# Substitutions in a minibinder against a Hyphomicrobiales cupin protein

Target, a cupin domain-containing protein from Hyphomicrobiales: MQSTVKEISRTSTTFSYQPIRLPDQALEIVASLYTIAPGTELPLHRHPFPRFGYVLKGELTIYNEDTGQVVHLREGQFGVEAIEQRHRGKSTGSGPLTLLVIDQVPPGMHNVDMLETSG

Starting minibinder, 81 residues: MTSYEELSPRLRREFRRLLREVRGRSMSAEEAERHFQAFLRRARRRGIAEASTDRGQAVHILFYQAARDPAFREELRRAIR

This is the structural model for those sequences.
């Protein structure tokens, strides 16, 4: 085994091509590990700030309800989720999804805004 | 430490109520979503702002599996008592 360095992503935009801008102040960094059974949905929500995501295992599909875009992420893929756009997610692999998310927020804030759906 | 251990006592109580709605049967994804949406509306009416954050998302993820998987459901019920 030899040491290696591999750049896995370089991007200036979110999945929906918005510029990436973090709040211009001291930030709180929140790293979360989601472990999600196959077929499980992440319900309608949005992120007020950029969210970095990296798939450690499995497959994630993101459905942007504002743009109609569908994003598929597999193991080893990184991206920046849409800012303030309504979206859903789903664990679409045959096994569990393990997803690392990193939020950079003003202290004490959350980076998920859960949305009600109209019946 | 699991995501449900980070829930406030108020949100945890509402989550226990939500889990009782399954009661030993499986729900379809559509039915589970209706129950979760009712939970979200109720929690917001009761001033549980936490339900609208990533903590409410955690509840949905756990509930969605619990609605389809009886063994996980029973494990989850024991853990959040």
């Amino acid at each position: 085994m030899q040491s290696t360095v591999k750049e896995i992503s370089r991007t200036s935009t979110t999945f929906s091509y918005q510029p990436i801008r973090l709040p211009d102040q001291a930030l709180e960094i929140v790293a979360s590990l989601y472990t999600i059974a196959p077929g499980t949905e992440l319900p309608l929500h949005r992120h007020p700030f950029p969210r970095f995501g990296y798939v450690l295992k499995g497959e994630l599909t993101i459905y942007n309800e504002d743009t109609g875009q569908v994003v598929h992420l597999r193991e080893g893929q990184f991206g920046v989720e849409a800012i303030e756009q309504r979206h859903r997610g789903k664990s679409t692999g045959s096994g569990p999804l393990t997803l690392l998310v990193i939020d950079q927020v003003p202290p004490g804030m959350h980076n998920v805004d859960m949305l009600e759906t109209s019946g | 430490m699991t995501s449900y251990e980070e829930l406030s006592p108020r949100l945890r109580r509402e989550f226990r109520r939500l889990l009782r709605e399954v009661r030993g049967r499986s729900m379809s994804a559509e039915e589970a979503e209706r129950h979760f949406q009712a939970f979200l509306r109720r929690a917001r009416r009761r001033g549980i702002a936490e339900a609208s954050t990533d903590r409410g998302q955690a509840v949905h993820i756990l509930f969605y599996q619990a609605a389809r998987d009886p063994a996980f459901r029973e494990e989850l019920r024991r853990a959040i008592r």

The site on the target combined strand residues Tyr34 and Ile36, a loop from Pro38 to His45, and a C-terminal stretch from His110 to Thr117. Binder helix 3 and the following loop lay along that stretch, while helix 4 reached across the rest of the site. All structures and binding outcomes here were predicted, and none was measured.

Each round modified the current lead, meaning the best design so far. Substitutions always refer to the binder.

## Round 1: p.Gln57Met

Methionine at this helix 4 position was predicted to bind more tightly and was kept. Glutamine had hydrogen-bonded to target Tyr34 and His45. Methionine gave up those bonds and the contact with target Val112, settling among target Leu42, Pro43, His45 and Met114. A flexible, nonpolar side chain probably suited these largely hydrophobic surroundings better.

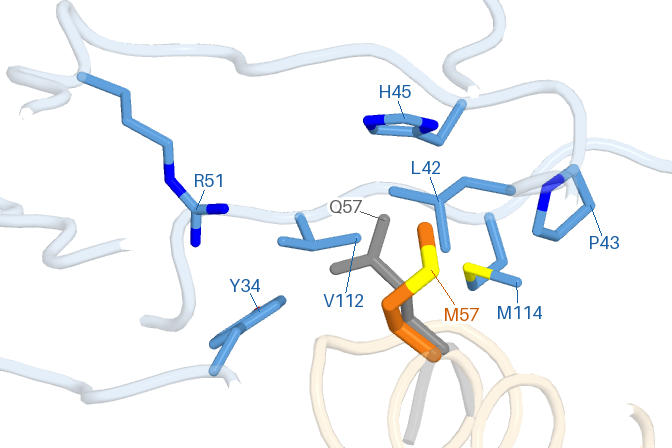
p.Gln57Met, with the old side chain gray, the new one orange and target residues, including Leu42, Pro43, His45 and Met114, blue. The close-ups each come from a single predicted structure, whose polar contacts are dashed; the text counts only contacts that most of the models share.

## Round 2: p.His60Leu

Leucine one turn further along weakened predicted binding and was dropped. It touched target Leu42 and Pro43 as histidine had, but could not hydrogen-bond to the target's Glu41 backbone. Binder Met57 also left target Pro43, while binder Glu33 paired with target Arg88 and approached the like-charged target Glu41. Which change mattered was unclear.

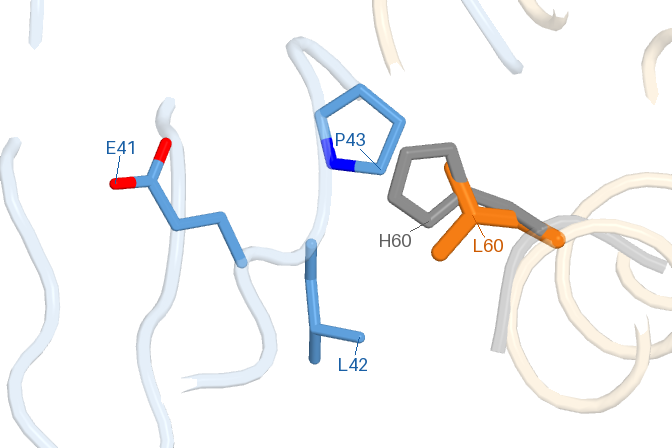
p.His60Leu beside target Glu41, Leu42 and Pro43.

## Round 3: p.Gln37Thr, p.Arg44Ile and p.Thr53Tyr

This combination was predicted to bind far more weakly than the current lead. Binder Thr37 still hydrogen-bonded to target Thr117, and Tyr53 in the binder loop still met target His110. However, isoleucine could not replace arginine's salt bridge to target Glu116, and binder Leu40 and Arg41 lost that partner too. A loosened helix 3 was a plausible cause.

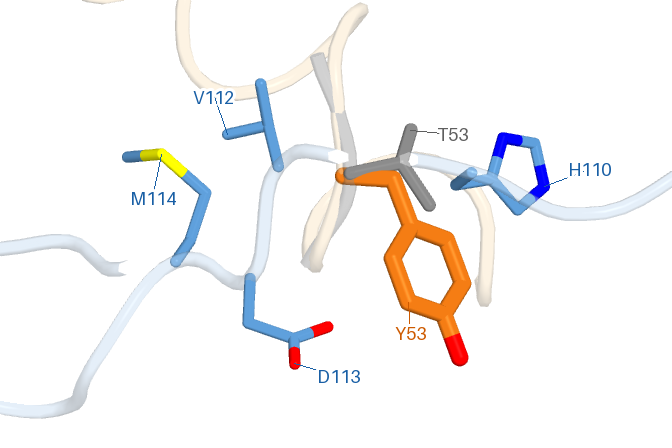
p.Thr53Tyr with target His110, Val112, Asp113 and Met114.

## Round 4: p.Phe36Ile and p.His60Phe

The pair was predicted to bind more tightly and became the current lead. In helix 3, isoleucine gave up phenylalanine's contacts with target Pro43 and Met114. Binder Phe60 rested on target Pro43 without histidine's hydrogen bond. Elsewhere, binder Glu33 formed a salt bridge with target Arg88, and binder Gln37 reached target Glu116. Aromatic rings often stack well on proline, though neither substitution was tested alone.

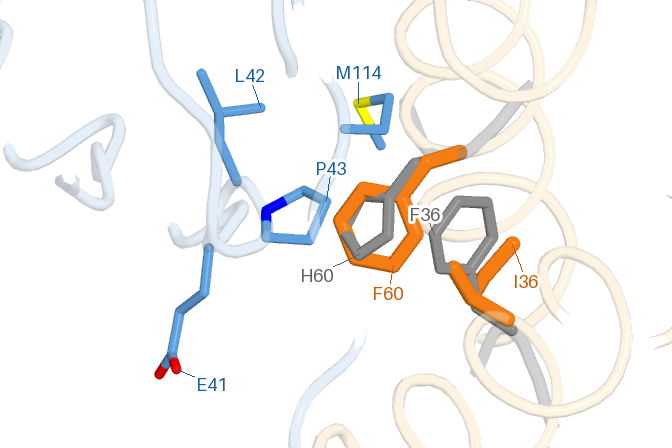
p.His60Phe and p.Phe36Ile around target Glu41, Leu42, Pro43 and Met114.

## Round 5: p.Thr53Val and p.Tyr64Gln

Predicted binding fell sharply, so neither substitution stayed. Valine met target His110 as threonine had, and glutamine in helix 4 only grazed target Thr40 and Glu41, like tyrosine before it. These local contacts explained little. The losses appeared along helix 3, including binder Arg44's hydrogen bond to the target Met114 backbone.

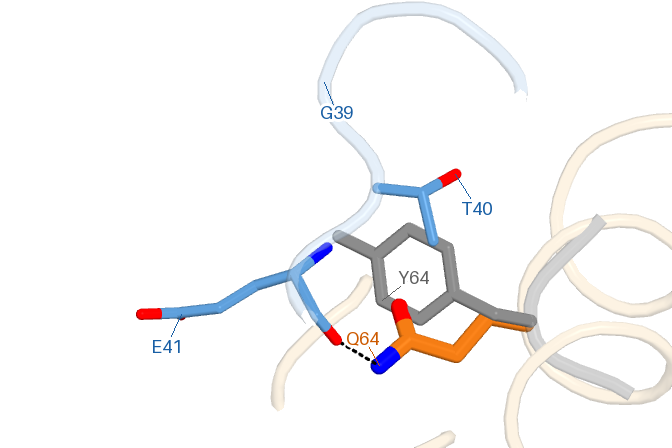
p.Tyr64Gln near target Gly39, Thr40 and Glu41.

## Round 6: p.Gln37Glu and p.Ser52Asp

With these acidic residues, the design was predicted to bind more weakly. Binder Asp52 preserved the main-chain hydrogen bond to target Met114. Glutamate, lacking glutamine's amide donor, lost the bond to the target Thr117 backbone, and binder Leu40 and Arg41 disengaged from target Glu116. Extra negative charge may have been unwelcome beside this acidic stretch.

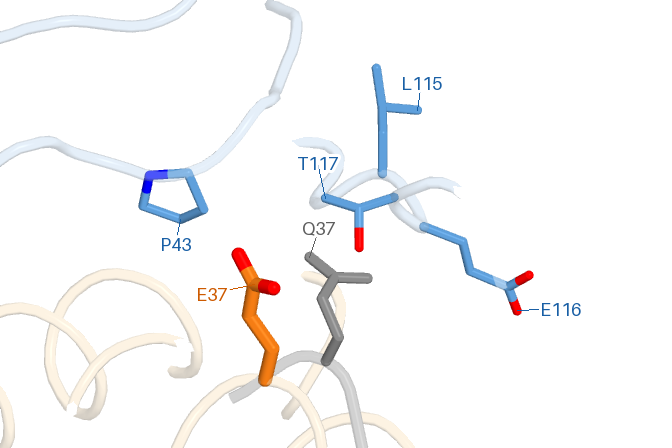
p.Gln37Glu with target Pro43, Leu115, Glu116 and Thr117.

## Round 7: p.Glu33Asp, p.Asp54Asn and p.Ile61Lys

This variant was predicted to bind far more weakly and could not be placed reliably on the target. In the current lead, binder Glu33 had paired with target Arg88, binder Asp54 had bonded to target His110, and binder Ile61 had covered target Tyr34, Ile36 and Leu42. Burying lysine's charge in that hydrophobic patch would probably be costly, although the other substitutions could have contributed.

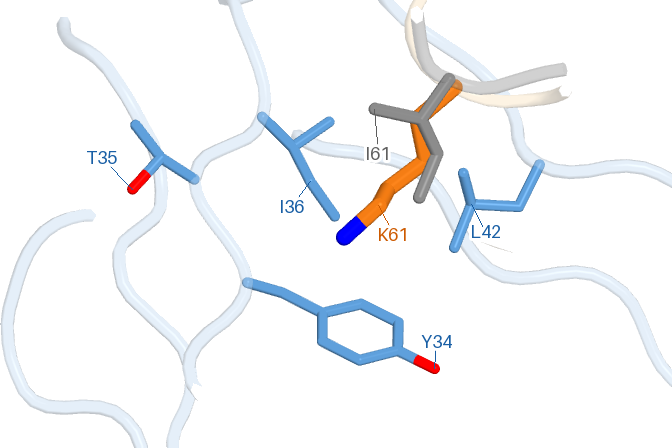
p.Ile61Lys with target Tyr34, Thr35, Ile36 and Leu42.

## Round 8: p.Ser52Gly, p.Thr53Ser and p.Met57Asp

Much weaker binding was predicted here too, again without a dependable model of the complex. Aspartate put a charge where methionine had nestled against target Leu42, Pro43 and Met114. Glycine and serine may also have made the binder loop beside target His110 and Met114 too mobile.

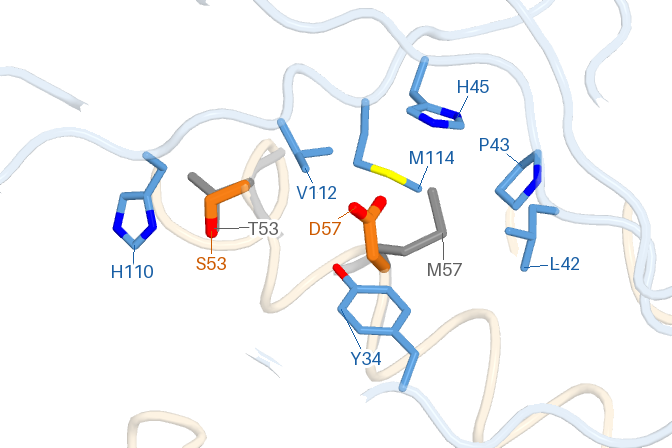
p.Met57Asp and p.Thr53Ser overlaid on the earlier design's pose, with target Leu42, Pro43, His110 and Met114.

## Round 9: p.Ser26Glu

Glutamate left predicted binding essentially unchanged, and the current lead stood. Neither side chain at this loop position made lasting contact with the target, consistent with the neutral result.

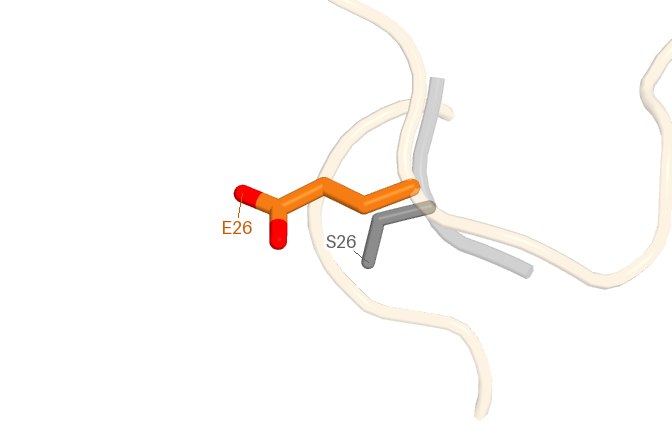
p.Ser26Glu, with no target residue near enough to draw.

## Round 10: p.Ser52Asp, p.Thr53Ile and p.Tyr64Gln

Together these gave a design predicted to bind far more weakly. Binder position 52 lost its main-chain bond to target Met114, position 53 moved from target His110 to Met114, and position 54 lost its bond to target His110. Binder Gln64 and Ala29 now touched target Glu41, while binder Glu33 reached target Pro43 and Leu44. The binder seemed to have shifted, gaining contacts that did not compensate.

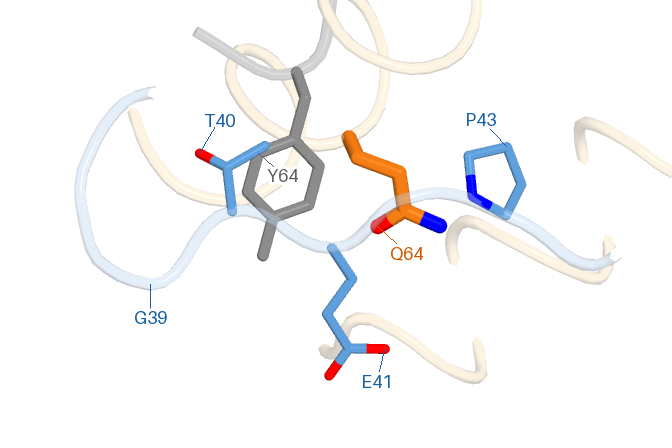
p.Tyr64Gln alongside target Thr40, Glu41 and Pro43.

## Round 11: p.Arg41Ile, p.Phe60Leu and p.Ile61Leu

The variant was predicted to bind about as tightly as the current lead and was not adopted. Each replacement kept its predecessor's target partners: Glu116 for position 41, Pro43 for position 60, and Tyr34, Ile36 and Leu42 for position 61. Binder Ile36 gained target Pro43, while binder Leu40 lost target Glu116. In this setting, position 60 did not require an aromatic ring.

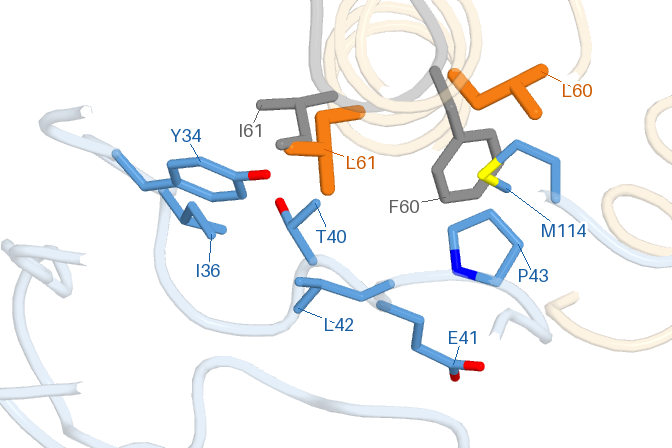
p.Ile61Leu and p.Phe60Leu with target Tyr34, Ile36, Leu42 and Pro43.

## Round 12: p.Arg41Asn, p.Ser52Tyr and p.Thr53His

The prediction for this set was weaker binding. Binder His53 added hydrogen bonds to target Asp113 and the target Val112 backbone, and binder Tyr52 retained the main-chain bond. But the shorter asparagine scarcely reached target Glu116, and binder Gln37 and Leu40 also lost packing. The losses along helix 3 may have outweighed the new bonds.

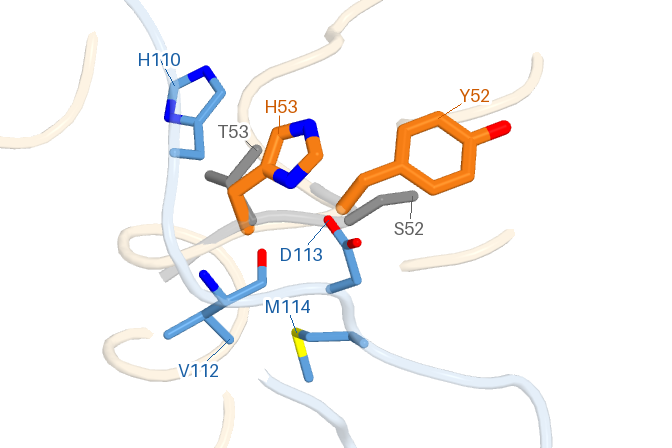
p.Thr53His and p.Ser52Tyr beside target His110, Val112, Asp113 and Met114.

## Round 13: p.Phe60Tyr and p.Tyr64Asn

This more polar helix 4 was predicted to bind more weakly. Binder Tyr60 gained a hydrogen bond to the target Glu41 backbone, and binder Asn64 gained one to target Thr40. Meanwhile, helix 3 lost its salt bridge to target Arg88 and its bond to the target Thr117 backbone. New hydrogen bonds replace bonds to water, so their net benefit may have been small.

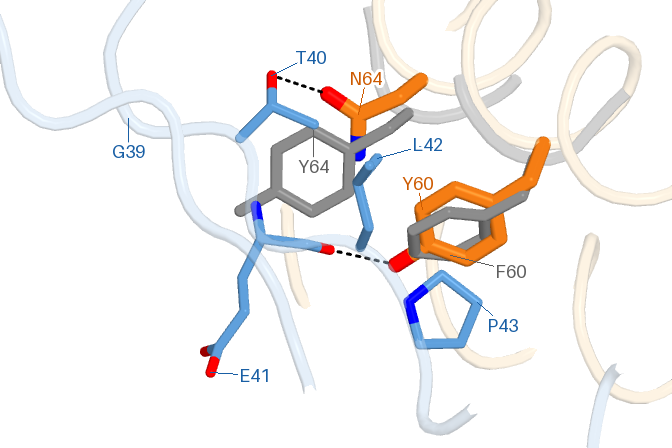
p.Phe60Tyr and p.Tyr64Asn along target Thr40, Glu41, Leu42 and Pro43.

## Round 14: p.Met27Leu

Predicted binding held level with leucine, and methionine stayed. This conservative exchange lay in a binder loop, where neither residue consistently engaged the target.

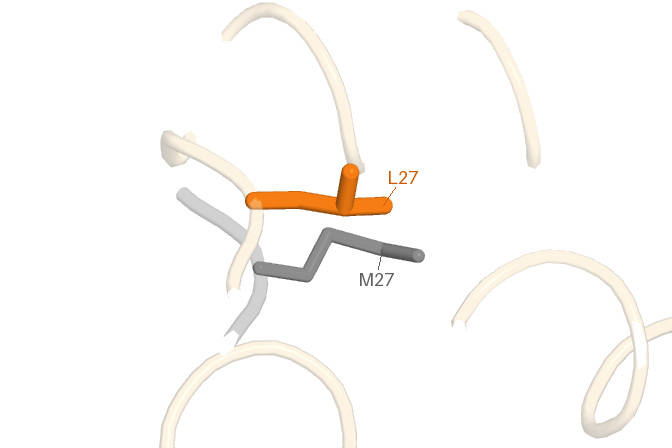
p.Met27Leu, with no target residue within drawing distance.

## Round 15: p.Phe60Tyr, p.Tyr64Phe and p.Arg68Gln

These helix 4 substitutions reduced predicted affinity. Binder Tyr60 touched target Leu42 as well as Pro43, and binder Phe64 leaned on target Thr40. Glutamine, however, lost arginine's hydrogen bond to the target Pro38 backbone, and binder Gln65 left target Ala37. The far end of the helix may have been less well held.

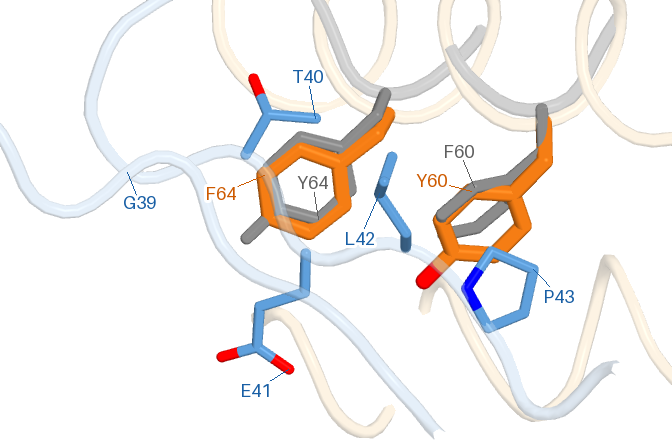
p.Phe60Tyr and p.Tyr64Phe next to target Thr40, Glu41, Leu42 and Pro43.

## Round 16: p.Arg44His, p.Asp54Thr and p.Ile61Phe

The resulting design was predicted to bind far more weakly. Binder Thr54 and Phe61 kept the same partners as before. Histidine exchanged arginine's salt bridge to target Glu116 for a hydrogen bond and lost the bond to the target Met114 backbone. Lost charge pairing or crowding by phenylalanine might have contributed, but the contacts did not explain so large a drop.

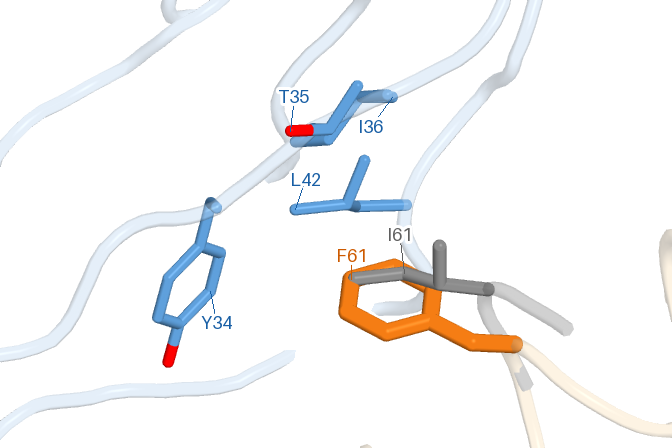
p.Ile61Phe against target Tyr34, Thr35, Ile36 and Leu42.

## Round 17: p.Glu33His, p.Arg41Glu and p.Asp54Pro

Predicted affinity dropped steeply, and no trustworthy bound arrangement emerged. Histidine removed the acidic partner of target Arg88, and glutamate placed a like charge where arginine had met target Glu116. Proline could not reproduce aspartate's side-chain bond to target His110. Any of these could have hurt.

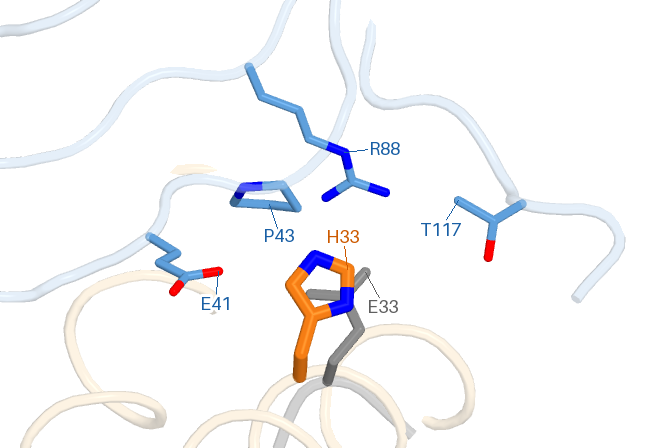
p.Glu33His superimposed on the earlier design's pose, with target Glu41, Pro43, Arg88 and Thr117.

## Round 18: p.Ser26Glu, p.Ile36Phe and p.Glu74Arg

This design was predicted to bind more tightly and became the current lead. Restored binder Phe36 again spanned target Pro43 and Met114, which isoleucine had not steadily reached. Neither binder Glu26 nor Arg74, in helix 5, held a target contact. The ring's return was an attractive explanation, especially as p.Ser26Glu alone had been neutral, but an indirect effect of the altered charges remained possible.

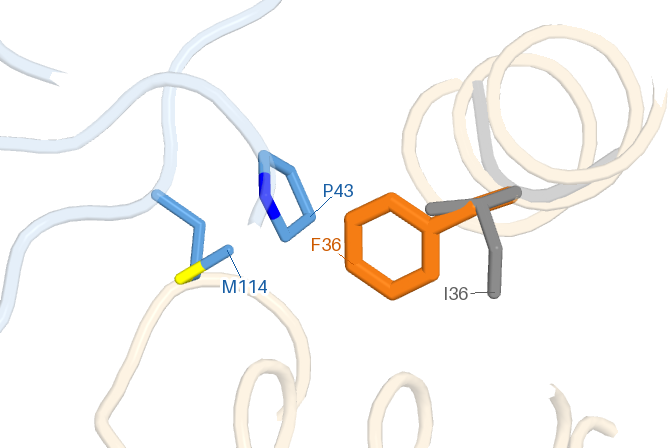
p.Ile36Phe with target Pro43 and Met114.

## Round 19: p.Leu40Trp and p.Asp54Tyr

The bulkier pair was predicted to bind far more weakly and was discarded. Tryptophan in helix 3 kept leucine's contacts with target Met114, Leu115 and Glu116. Tyrosine lost the bond to target His110 and only brushed target Tyr34 and Val112. Binder Ser52's main-chain bond and binder Phe36's contact with target Pro43 also disappeared, suggesting that the added bulk disturbed the fit.

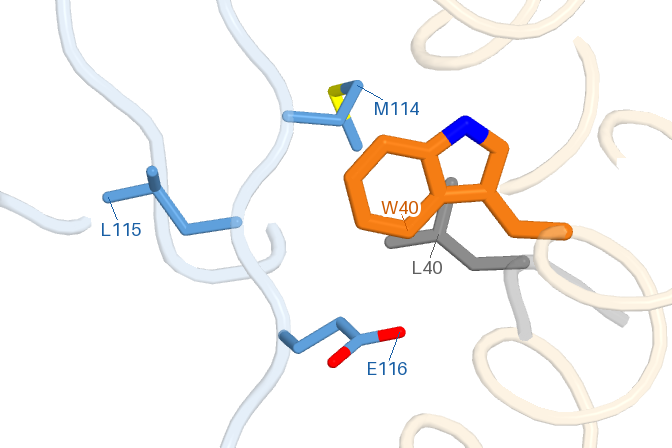
p.Leu40Trp beside target Met114, Leu115 and Glu116.

## The final design: p.Ser26Glu, p.Gln57Met, p.His60Phe and p.Glu74Arg

The best design came from round 18 and was predicted to bind far more tightly than the starting minibinder. Position 36 had returned to its original phenylalanine.

Final sequence: MTSYEELSPRLRREFRRLLREVRGREMSAEEAERHFQAFLRRARRRGIAEASTDRGMAVFILFYQAARDPAFRRELRRAIR

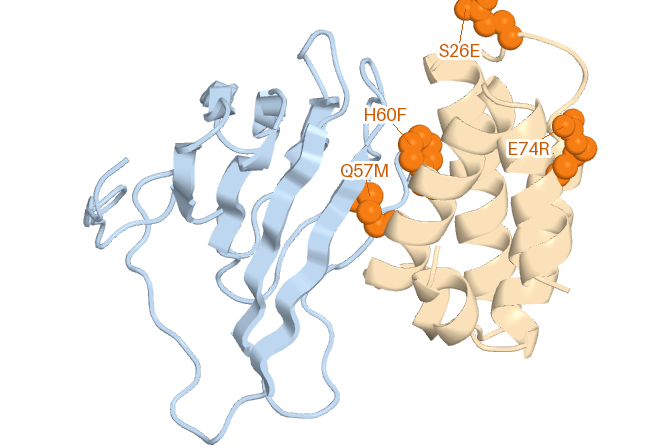
The final complex, with the target pale blue, the binder pale orange and side chains that differ from the start as orange spheres.

## What this target wanted from a binder

The predictions favored a hydrophobic center, with binder Phe36, Leu40, Met57, Phe60 and Ile61 covering target Tyr34, Ile36, Leu42, Pro43 and Met114. Methionine at 57 was the only gain traced to a single substitution. Leucines at 60 and 61 were tolerated in one combination, although leucine alone fared worse than the original histidine at 60.

Around that center, the predictions favored keeping specific polar partners. Binder Glu33 and Arg44 formed salt bridges with target Arg88 and Glu116, respectively. Binder Gln37 offered an amide to the target backbone, binder Asp54 bonded to target His110, and the binder's Ser52–Thr53 loop held target Met114 and His110. At the edge, every variant replacing binder Tyr64 fared worse, though always alongside other substitutions.

Judging mostly from combined substitutions, the predictions disfavored charge at binder positions 57 and 61, added acids near target Glu116, extra bulk at 40 and 54, and new hydrogen bonds gained at the expense of helix 3's contacts.